# A nanobody against a Veillonella YCII-related protein

A phenylalanine on a helix, surrounded by nanobody side chains, is the landmark of this site on a YCII-related domain-containing protein from Veillonella. Glutamates, a glutamine and a tyrosine lie nearby, and a strand borders the site. All structures here are predicted, and every binding outcome is computed from them rather than measured.

Target sequence: MYTISIKLDMNRIPPEAFEAMREKHHIWYKTYFDAGKFLMFGSRPDNSGESLIIAQGTVEDLEEAVQFDAYYAEQLATYEIREYKVTLFNEAIKNYID

Starting nanobody (VHH): QVQLVESGGGLVQAGGSLRLSCAASGFSISTLVVHWYRQAPGKEREWVAAISGSGRRTHYADSVKGRFTISRDNAKNTVYLQMNSLKPEDTAVYYCNVAEWRGGTITRAYWGQGTQVTVSS

This is the structural model for those sequences.
């Protein structure tokens, strides 16, 4: 089990490109979520450009997946992948889906 | 010792075709995502296309979709960009790129020296 932390450099996104890039980024994480590779996607509520993904698979598969994000392609984000062993899980997390 | 080398650029008339190659030496690209970028004079570098290590997943910028095809030959440690229906707007230096990962973060990108593509009207 892995986390992927994404930190978007909001200051480097041209205002006219913002929505188009956000849409490509959404398609990207939705694609991997629908494939079962990403198990959760969330962002900070303060619009800081920070996001967290919970993912499964190999670290190599996830490194590849990150490189297909539009923000990676435009060099607008940093990514950190960390492995976790899941010890406890509570399904109440689904009460926080907006 | 670690190098990416682009080749296959040149002068071509609008509507023509070129095939670019990105050959790696000193390391294997067989498991790495390879990207093509381009940069026209006085402009920022633009992402063009990407291919997965297996070759099963490809992505293209909207400006080249349907005209360019990225492929790979892992036995030759080489990635190709087939460019059809070329336009003057495709004139640029073309670069290939791979990422180096350490401790779960990207620590370095490797770039080739580039190959010039010039499309005349």
């Amino acid at each position: 089990m892995y986390t992927i932390s994404i930190k978007l450099d909001m200051n480097r996104i041209p205002p006219e490109a913002f929505e188009a890039m956000r849409e490509k980024h959404h398609i990207w994480y939705k694609t991997y979520f629908d494939a079962g590779k990403f198990l959760m996607f969330g962002s900070r509520p303060d619009n800081s450009g920070e996001s967290l993904i919970i993912a499964q698979g190999t670290v190599e598969d996830l490194e590849e997946a990150v490189q297909f994000d539009a923000y990676y392609a435009e060099q607008l984000a940093t990514y950190e992948i960390r492995e976790y062993k899941v010890t406890l899980f509570n399904e109440a997390i689904k009460n926080y889906i907006d | 010792q670690v190098q990416l080398v682009e080749s296959g650029g040149g002068l071509v008339q609008a509507g023509g075709s070129l095939r670019l190659s990105c050959a790696a030496s000193g390391f294997s690209i067989s498991t790495l995502v390879v990207h093509w970028y381009r940069q026209a004079p006085g402009k920022e570098r633009e992402w063009v296309a990407a291919i997965s290590g297996s070759g099963r997943r490809t992505h293209y910028a909207d400006s080249v979709k349907g005209r360019f095809t990225i492929s790979r030959d892992n036995a030759k440690n080489t990635v190709y960009l087939q460019m059809n229906s070329l336009k003057p707007e495709d004139t640029a230096v073309y670069y290939c790129n791979v990422a180096e990962w350490r401790g779960g973060t990207i620590t370095r990108a490797y770039w080739g020296q580039g190959t010039q593509v010039t499309v005349s009207s």

Residues are numbered sequentially along each chain, without an antibody numbering scheme. The landmark is target F68, which initially meets binder V33 in CDR1 and A50, S52, R57 and H59 in CDR2. The binder's CDR3 reaches target E63, V66, Y72 and the strand around I81, while its framework meets target K24, A73 and Q75. Every mutation is made in the binder, on the best design so far, and is carried forward only if the variant improves on that design.

## The loops across the helical face

Trial 1. Does R to K at position 57, together with W to R at position 101, improve binding?

Prediction: No, it is a large regression. In the starting design, binder R57 hydrogen-bonds to target Y32 and rests against F68, while binder W101 covers target E63, V66 and I81. Lysine keeps the charge at 57 but is shorter, and arginine replaces a broad aromatic surface with a flexible, charged one. The variant cannot be placed reliably on the target, and neither mutation can be blamed alone.

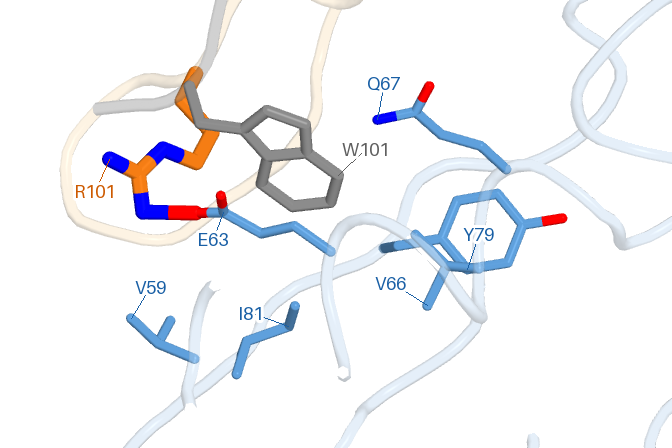
W to R at position 101, with the old side chain gray, the new one orange, and target residues including E63, V66 and I81 blue. These views use one predicted model apiece and draw its polar contacts as dashes; the text counts only contacts that most of the models share.

Trial 2. Would I to S at position 29 help or hurt the interaction?

Prediction: It hurts badly. Binder I29, in CDR1, has no consistent contact with the target, so contacts do not explain why the modelled complex becomes uncertain. The hydrophobic isoleucine may support the loop's shape in a way serine cannot.

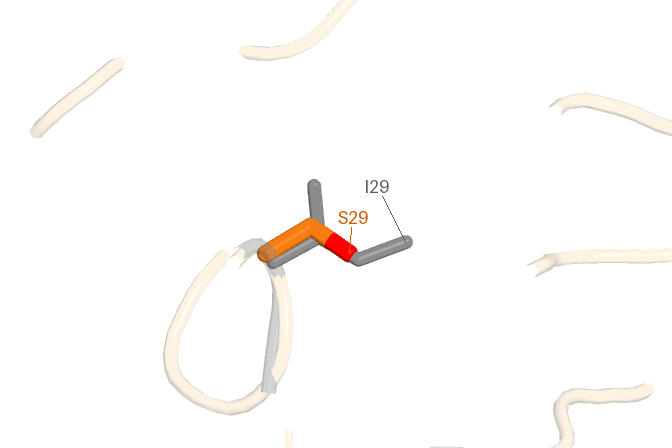
I to S at position 29, overlaid on the earlier pose, with no target residue near enough to draw.

Trial 3. Is V to P at position 33 a good or bad idea for binding?

Prediction: A bad idea, as expected binding drops steeply. Binder V33 nestles against target E64, Q67 and F68, whereas the proline variant finds no dependable fit. Proline restricts the backbone and removes its amide hydrogen, which may distort this end of CDR1.

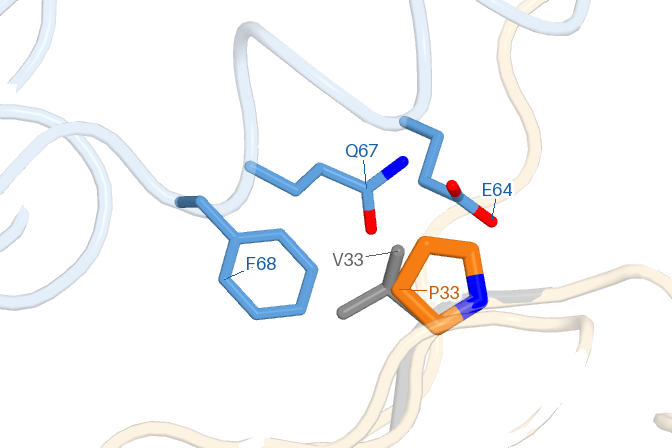
V to P at position 33, overlaid on the earlier pose beside target E64, Q67 and F68.

Trial 4. Take S to T at position 28, R to S at position 57 and I to G at position 106: gain, loss or wash?

Prediction: A large loss, with no convincing arrangement of the complex. Binder S28 has no lasting target contact, but R57 meets target Y32 and F68, and binder I106 leans on target Y72. Trimming both side chains plausibly leaves those rings less covered, although the mutations' effects cannot be separated.

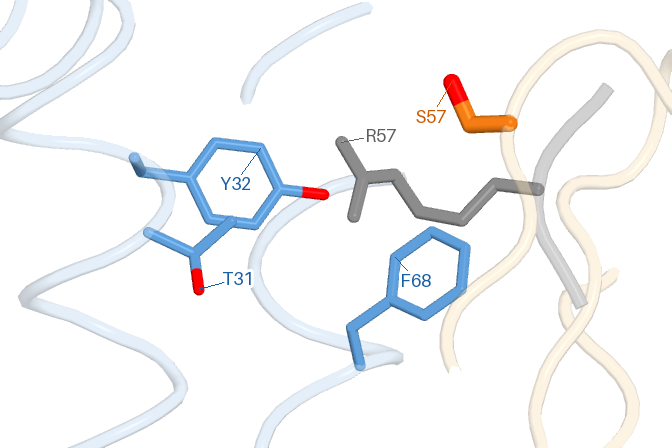
R to S at position 57, near target T31, Y32 and F68.

## CDR3 and the target strand

Trial 5. Say we put G to P at position 104 into the binder. Gain, loss or no real change?

Prediction: A large loss. The backbone of binder G104 hydrogen-bonds to that of target I81, and with proline the binder's placement becomes unreliable. Proline cannot donate a backbone hydrogen bond and allows few conformations, either of which could spoil the pairing.

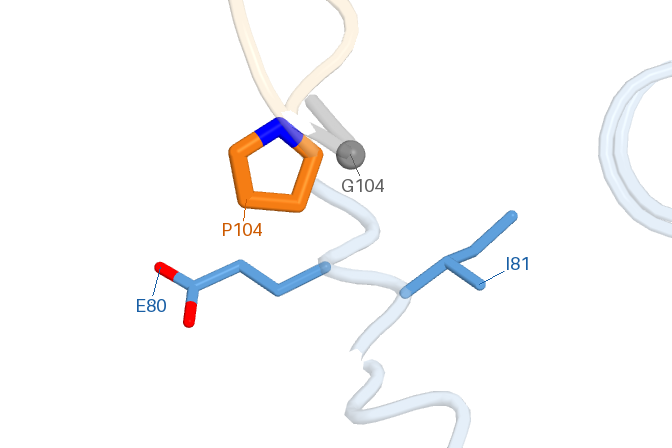
G to P at position 104, beside target E80 and I81.

Trial 6. Does G to Y at position 104 improve binding?

Prediction: Yes, greatly, and this becomes the best design so far. Binder Y104 keeps the backbone bond to target I81 and adds contact with target E80 and R82. The gain probably comes from covering strand surface that glycine cannot reach.

Elsewhere, binder H35 now hydrogen-bonds to the side chain of target Q67, and binder Y37 and I106 reach target Q75 and Q67, respectively. Binder S52 loses touch with target E64, as does binder W101 with target V66.

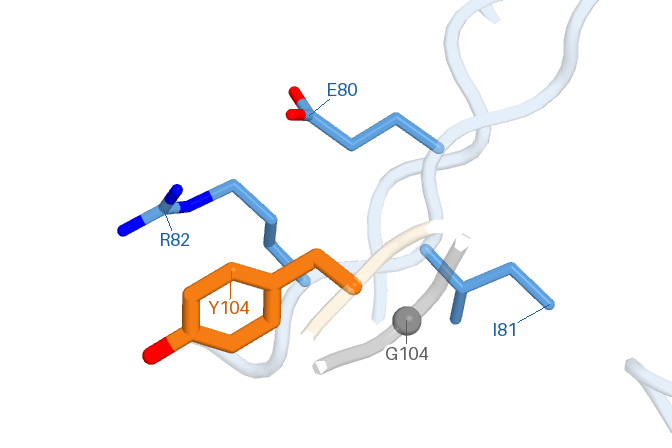
G to Y at position 104, alongside target E80, I81 and R82.

Trial 7. Would T to E at position 105 help or hurt?

Prediction: It hurts considerably. Binder T105 lies against target E80, and the glutamate variant yields no trustworthy complex. Repulsion between neighbouring negative charges is a likely cause, and threonine's preference for an extended backbone may also matter.

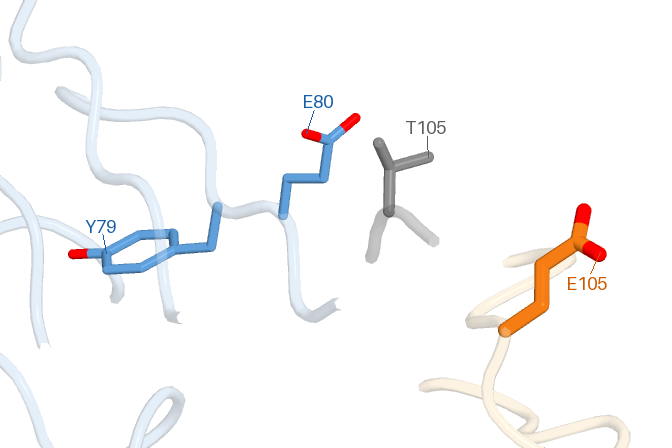
T to E at position 105, overlaid on the earlier pose near target Y79 and E80.

## Around target Q67, F68 and Y72

Trial 8. Is H to F at position 35, with A to D at position 50, a good or bad idea?

Prediction: A bad idea, as computed binding falls sharply and the binder's position is unresolved. Binder H35 hydrogen-bonds to target Q67 and touches Y72, while binder A50 sits against target F68. Phenylalanine cannot make that hydrogen bond, and aspartate brings a charge up to a nonpolar ring. Either could be responsible.

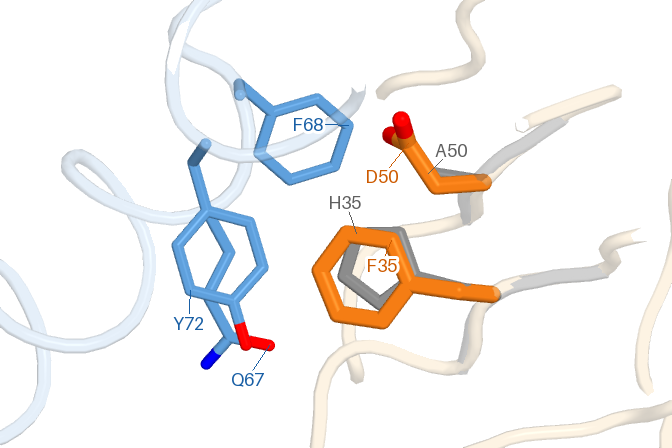
H to F at position 35 and A to D at position 50, overlaid on the earlier pose by target Q67, F68 and Y72.

Trial 9. Consider V to S at position 33, T to V at position 105 and R to Y at position 108: gain, loss or wash?

Prediction: A heavy loss, leaving no credible docking. Serine offers less nonpolar surface where binder V33 meets target E64, Q67 and F68, and valine removes a hydroxyl beside target E80. Binder R108 lies along target Y72 and Q75 and hydrogen-bonds to the Y72 backbone, a geometry tyrosine may not reproduce. The trial does not isolate a cause.

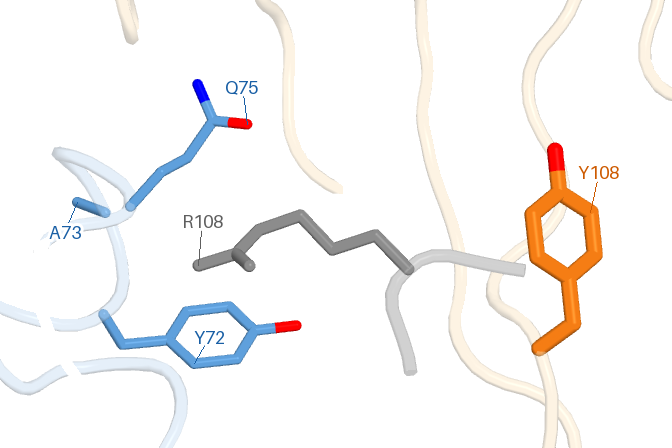
R to Y at position 108, overlaid on the earlier pose near target Y72, A73 and Q75.

## CDR3 between target E63 and Y72

Trial 10. Suppose we make W to R at position 101 by itself. Gain, loss or no real change?

Prediction: A large loss. Binder W101 spans target E63 and I81. Arginine could in principle pair with the glutamate, yet no well-defined complex emerges. With the rest of the binder as it stands, the tryptophan's broad surface seems to be needed.

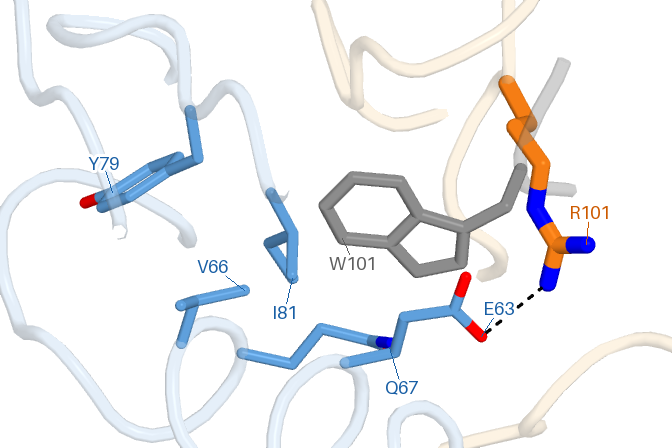
W to R at position 101, among target E63, V66, Q67, Y79 and I81.

Trial 11. Does A to L at position 99 improve binding?

Prediction: No, it is a severe regression. Binder A99 only grazes target Q67 and Y72, but light contact need not mean spare room. The leucine variant has no secure placement, perhaps because its bulk crowds the interface or the base of CDR3.

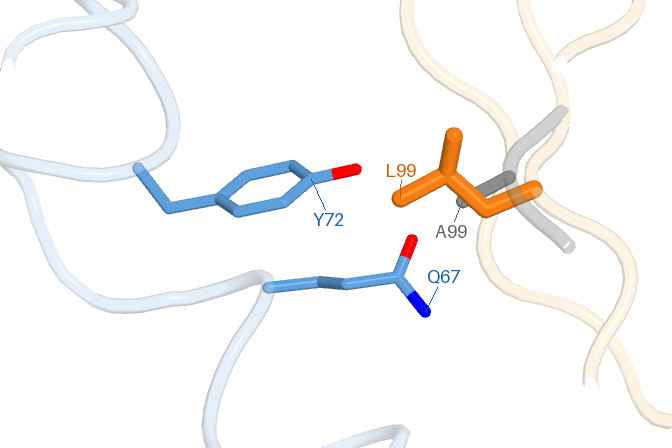
A to L at position 99, overlaid on the earlier pose beside target Q67 and Y72.

Trial 12. Would R to K at position 57, W to R at position 101 and R to P at position 108 together help or hurt?

Prediction: They help, and all three are carried forward. Binder K57 retains the hydrogen bond to target Y32 and contact with F68. Binder R101 forms a salt bridge with target E63 and hydrogen-bonds to the target's I81 backbone. Binder P108 gives up arginine's hydrogen bond and merely brushes target Y72 and Q75. Binder I106 gains a backbone pairing with target Y79 and trades contact with target Q67 for I81, while binder Y37 slips off target Q75.

Arginine at 101 fares poorly in trials 1 and 10, so context matters. Proline may shape CDR3 so that the salt bridge and strand pairing can form, but it is never tested alone.

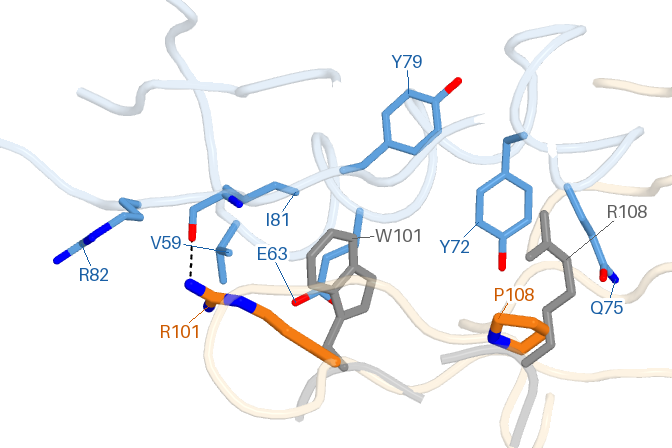
W to R at position 101 and R to P at position 108, with target residues including E63, Y72, Q75 and I81.

Trial 13. Is L to K at position 32, with I to L at position 106, a good or bad idea?

Prediction: A good idea, as predicted affinity rises, and both mutations are kept. Neither residue at binder position 32 engages the target steadily. Binder L106 preserves the backbone bond to target Y79 and contacts with E63, V66 and Y72, exchanging target I81 for Q67. Binder Y37 also settles against target A73 and Q75. Leucine's branching may suit this partly hydrophobic patch better, though an indirect contribution from binder K32 remains possible.

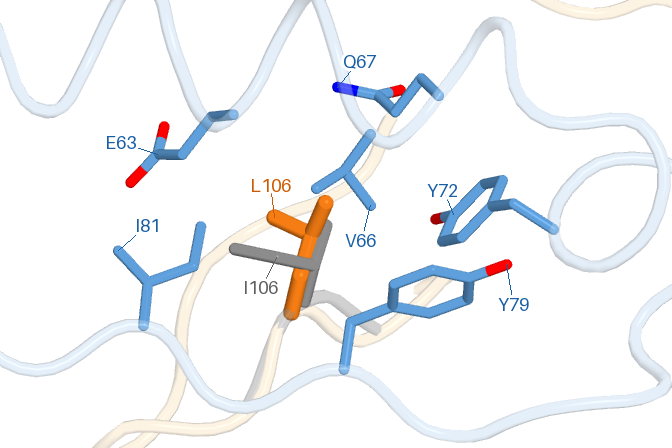
I to L at position 106, among target E63, V66, Q67, Y72, Y79 and I81.

Trial 14. Take S to L at position 52, A to Q at position 99 and L to P at position 106: gain, loss or wash?

Prediction: A large loss, and the binding geometry becomes uncertain. Larger side chains replace binder S52, against target F68, and binder A99, near target Q67 and Y72. Proline at 106 threatens both leucine's nonpolar contacts and the backbone bond to target Y79. Crowding and broken pairing are both plausible causes.

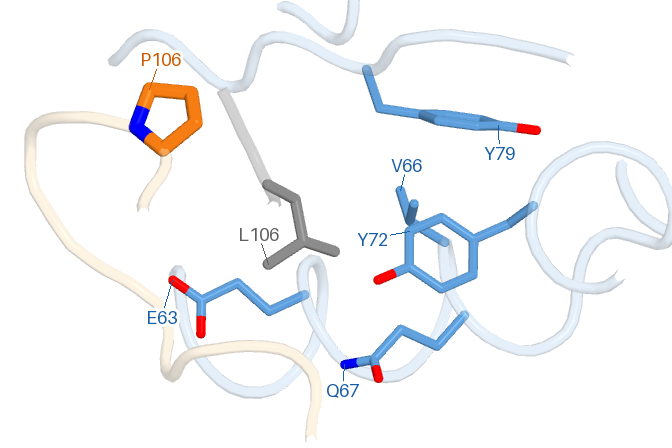
L to P at position 106, overlaid on the earlier pose near target V66, Y72 and Y79.

## The helical face and its borders

Trial 15. Say we introduce V to M at position 33, R to V at position 101 and T to K at position 107. Gain, loss or no real change?

Prediction: A large loss. Binder M33 still meets target E64, Q67 and F68, and position 107 still only skims target Y72. Binder V101, however, loses the salt bridge and scarcely reaches target E63. Binder H35 leaves target Y72, and binder Y37 loses its bond to target A73 and its contact with Q75.

New contacts from binder H35 and W47 to target F68, and a salt bridge from binder K57 to target D61, do not compensate. The lost charge pair is a reasonable suspect, though not an isolated one.

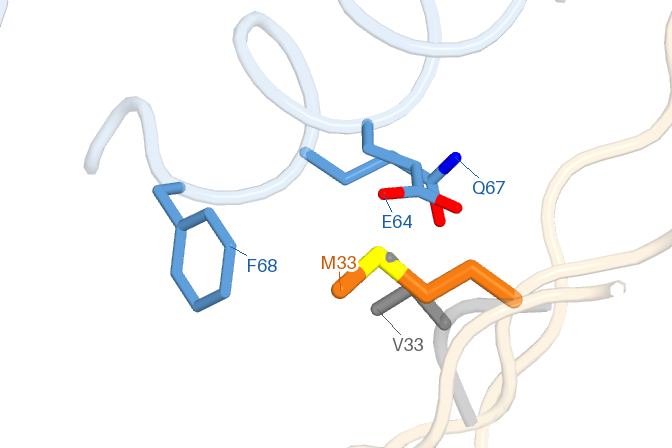
V to M at position 33, beside target E64, Q67 and F68.

Trial 16. Does Y to W at position 104 improve binding?

Prediction: No, modelled binding is about the same, so tyrosine stays. Both residues bond to the backbone of target I81 and lie against target R82. Either aromatic ring seems able to partner that arginine, with no evident benefit from the larger one.

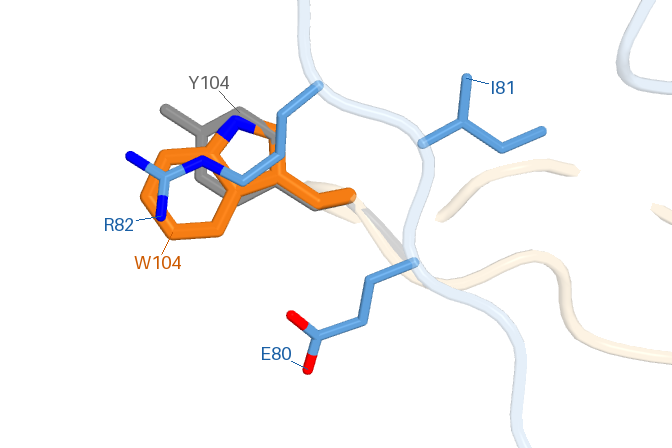
Y to W at position 104, alongside target E80, I81 and R82.

Trial 17. Would A to K at position 50, S to G at position 52 and L to F at position 106 help or hurt?

Prediction: They hurt greatly. Binder K50 keeps contact with target F68 and adds a hydrogen bond to the Q67 backbone, and binder F106 retains leucine's partners. Binder G52 hardly reaches target F68, binder H35 no longer presses against target Q67, and target Q75 passes from binder Y37 to P108. Looser packing may contribute, but these shifts do not readily explain so large a drop.

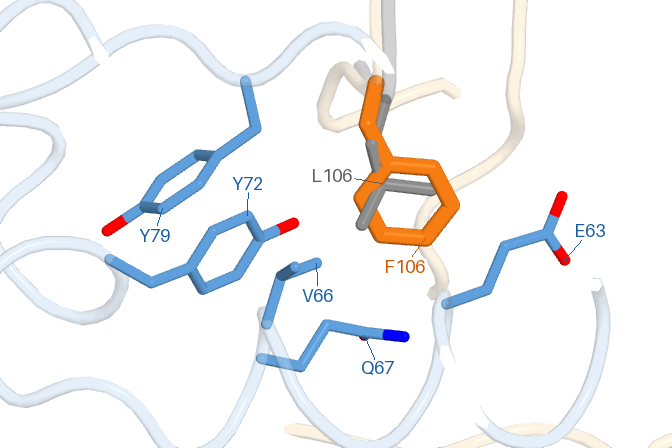
L to F at position 106, among target E63, V66, Q67, Y72 and Y79.

Trial 18. Are I to E at position 51, G to E at position 53 and H to N at position 59 a good or bad idea?

Prediction: A bad idea, as expected binding plunges and no reliable complex remains. Beforehand, the backbone of binder G53 hydrogen-bonds to target E64, while binder H59 contacts target F68 and binder I51 lies at that ring's fringe. The new glutamates may be repelled by target E60, D61, E63 and E64, and asparagine offers F68 less surface. Their individual shares are unknown.

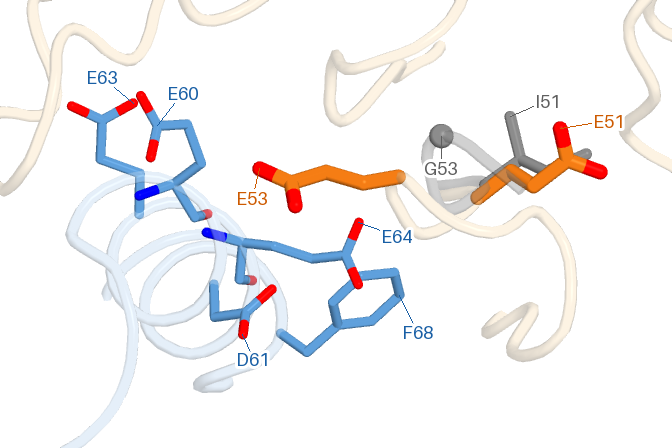
G to E at position 53 and I to E at position 51, overlaid on the earlier pose near target E60, D61, E63, E64 and F68.

## The whole interface

The best design overall comes from trial 13 and is predicted to bind far better than the start. Its mutations give the binder K32, K57, R101, Y104, L106 and P108.

Final sequence: QVQLVESGGGLVQAGGSLRLSCAASGFSISTKVVHWYRQAPGKEREWVAAISGSGRKTHYADSVKGRFTISRDNAKNTVYLQMNSLKPEDTAVYYCNVAERRGYTLTPAYWGQGTQVTVSS

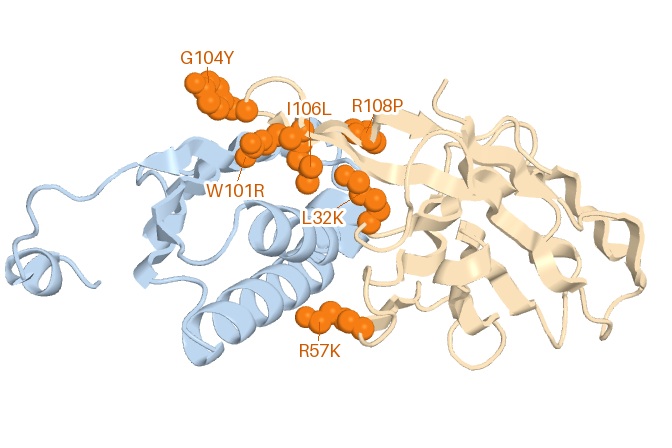
The final complex, with the target pale blue, the binder pale orange and side chains that differ from the start as orange spheres.

On the helical face, the predictions favor a snug ring around target F68, made of compact binder residues V33, A50 and S52 together with H59 and K57. Polar contacts surround it: binder K57 to target Y32, H35 to target Q67, Y37 to the backbone of target A73, the G53 backbone to target E64, and D62 to target K24.

In CDR3, they favor backbone pairing of binder positions 104 and 106 with target I81 and Y79. Position 104 suits tyrosine or tryptophan against target R82, and position 106 suits an aliphatic side chain such as leucine against target V66 and Y72. Arginine at 101 complements target E63, but is favored only in designs that also carry K57, Y104 and P108.

The predictions argue against proline at binder positions 33 and 104, glutamate at 105, leucine's bulk at 99, and serine at 29, even though that position has no steady target contact. Combined mutations suggest, less firmly, avoiding acidic residues in CDR2 and glycine or proline at 106.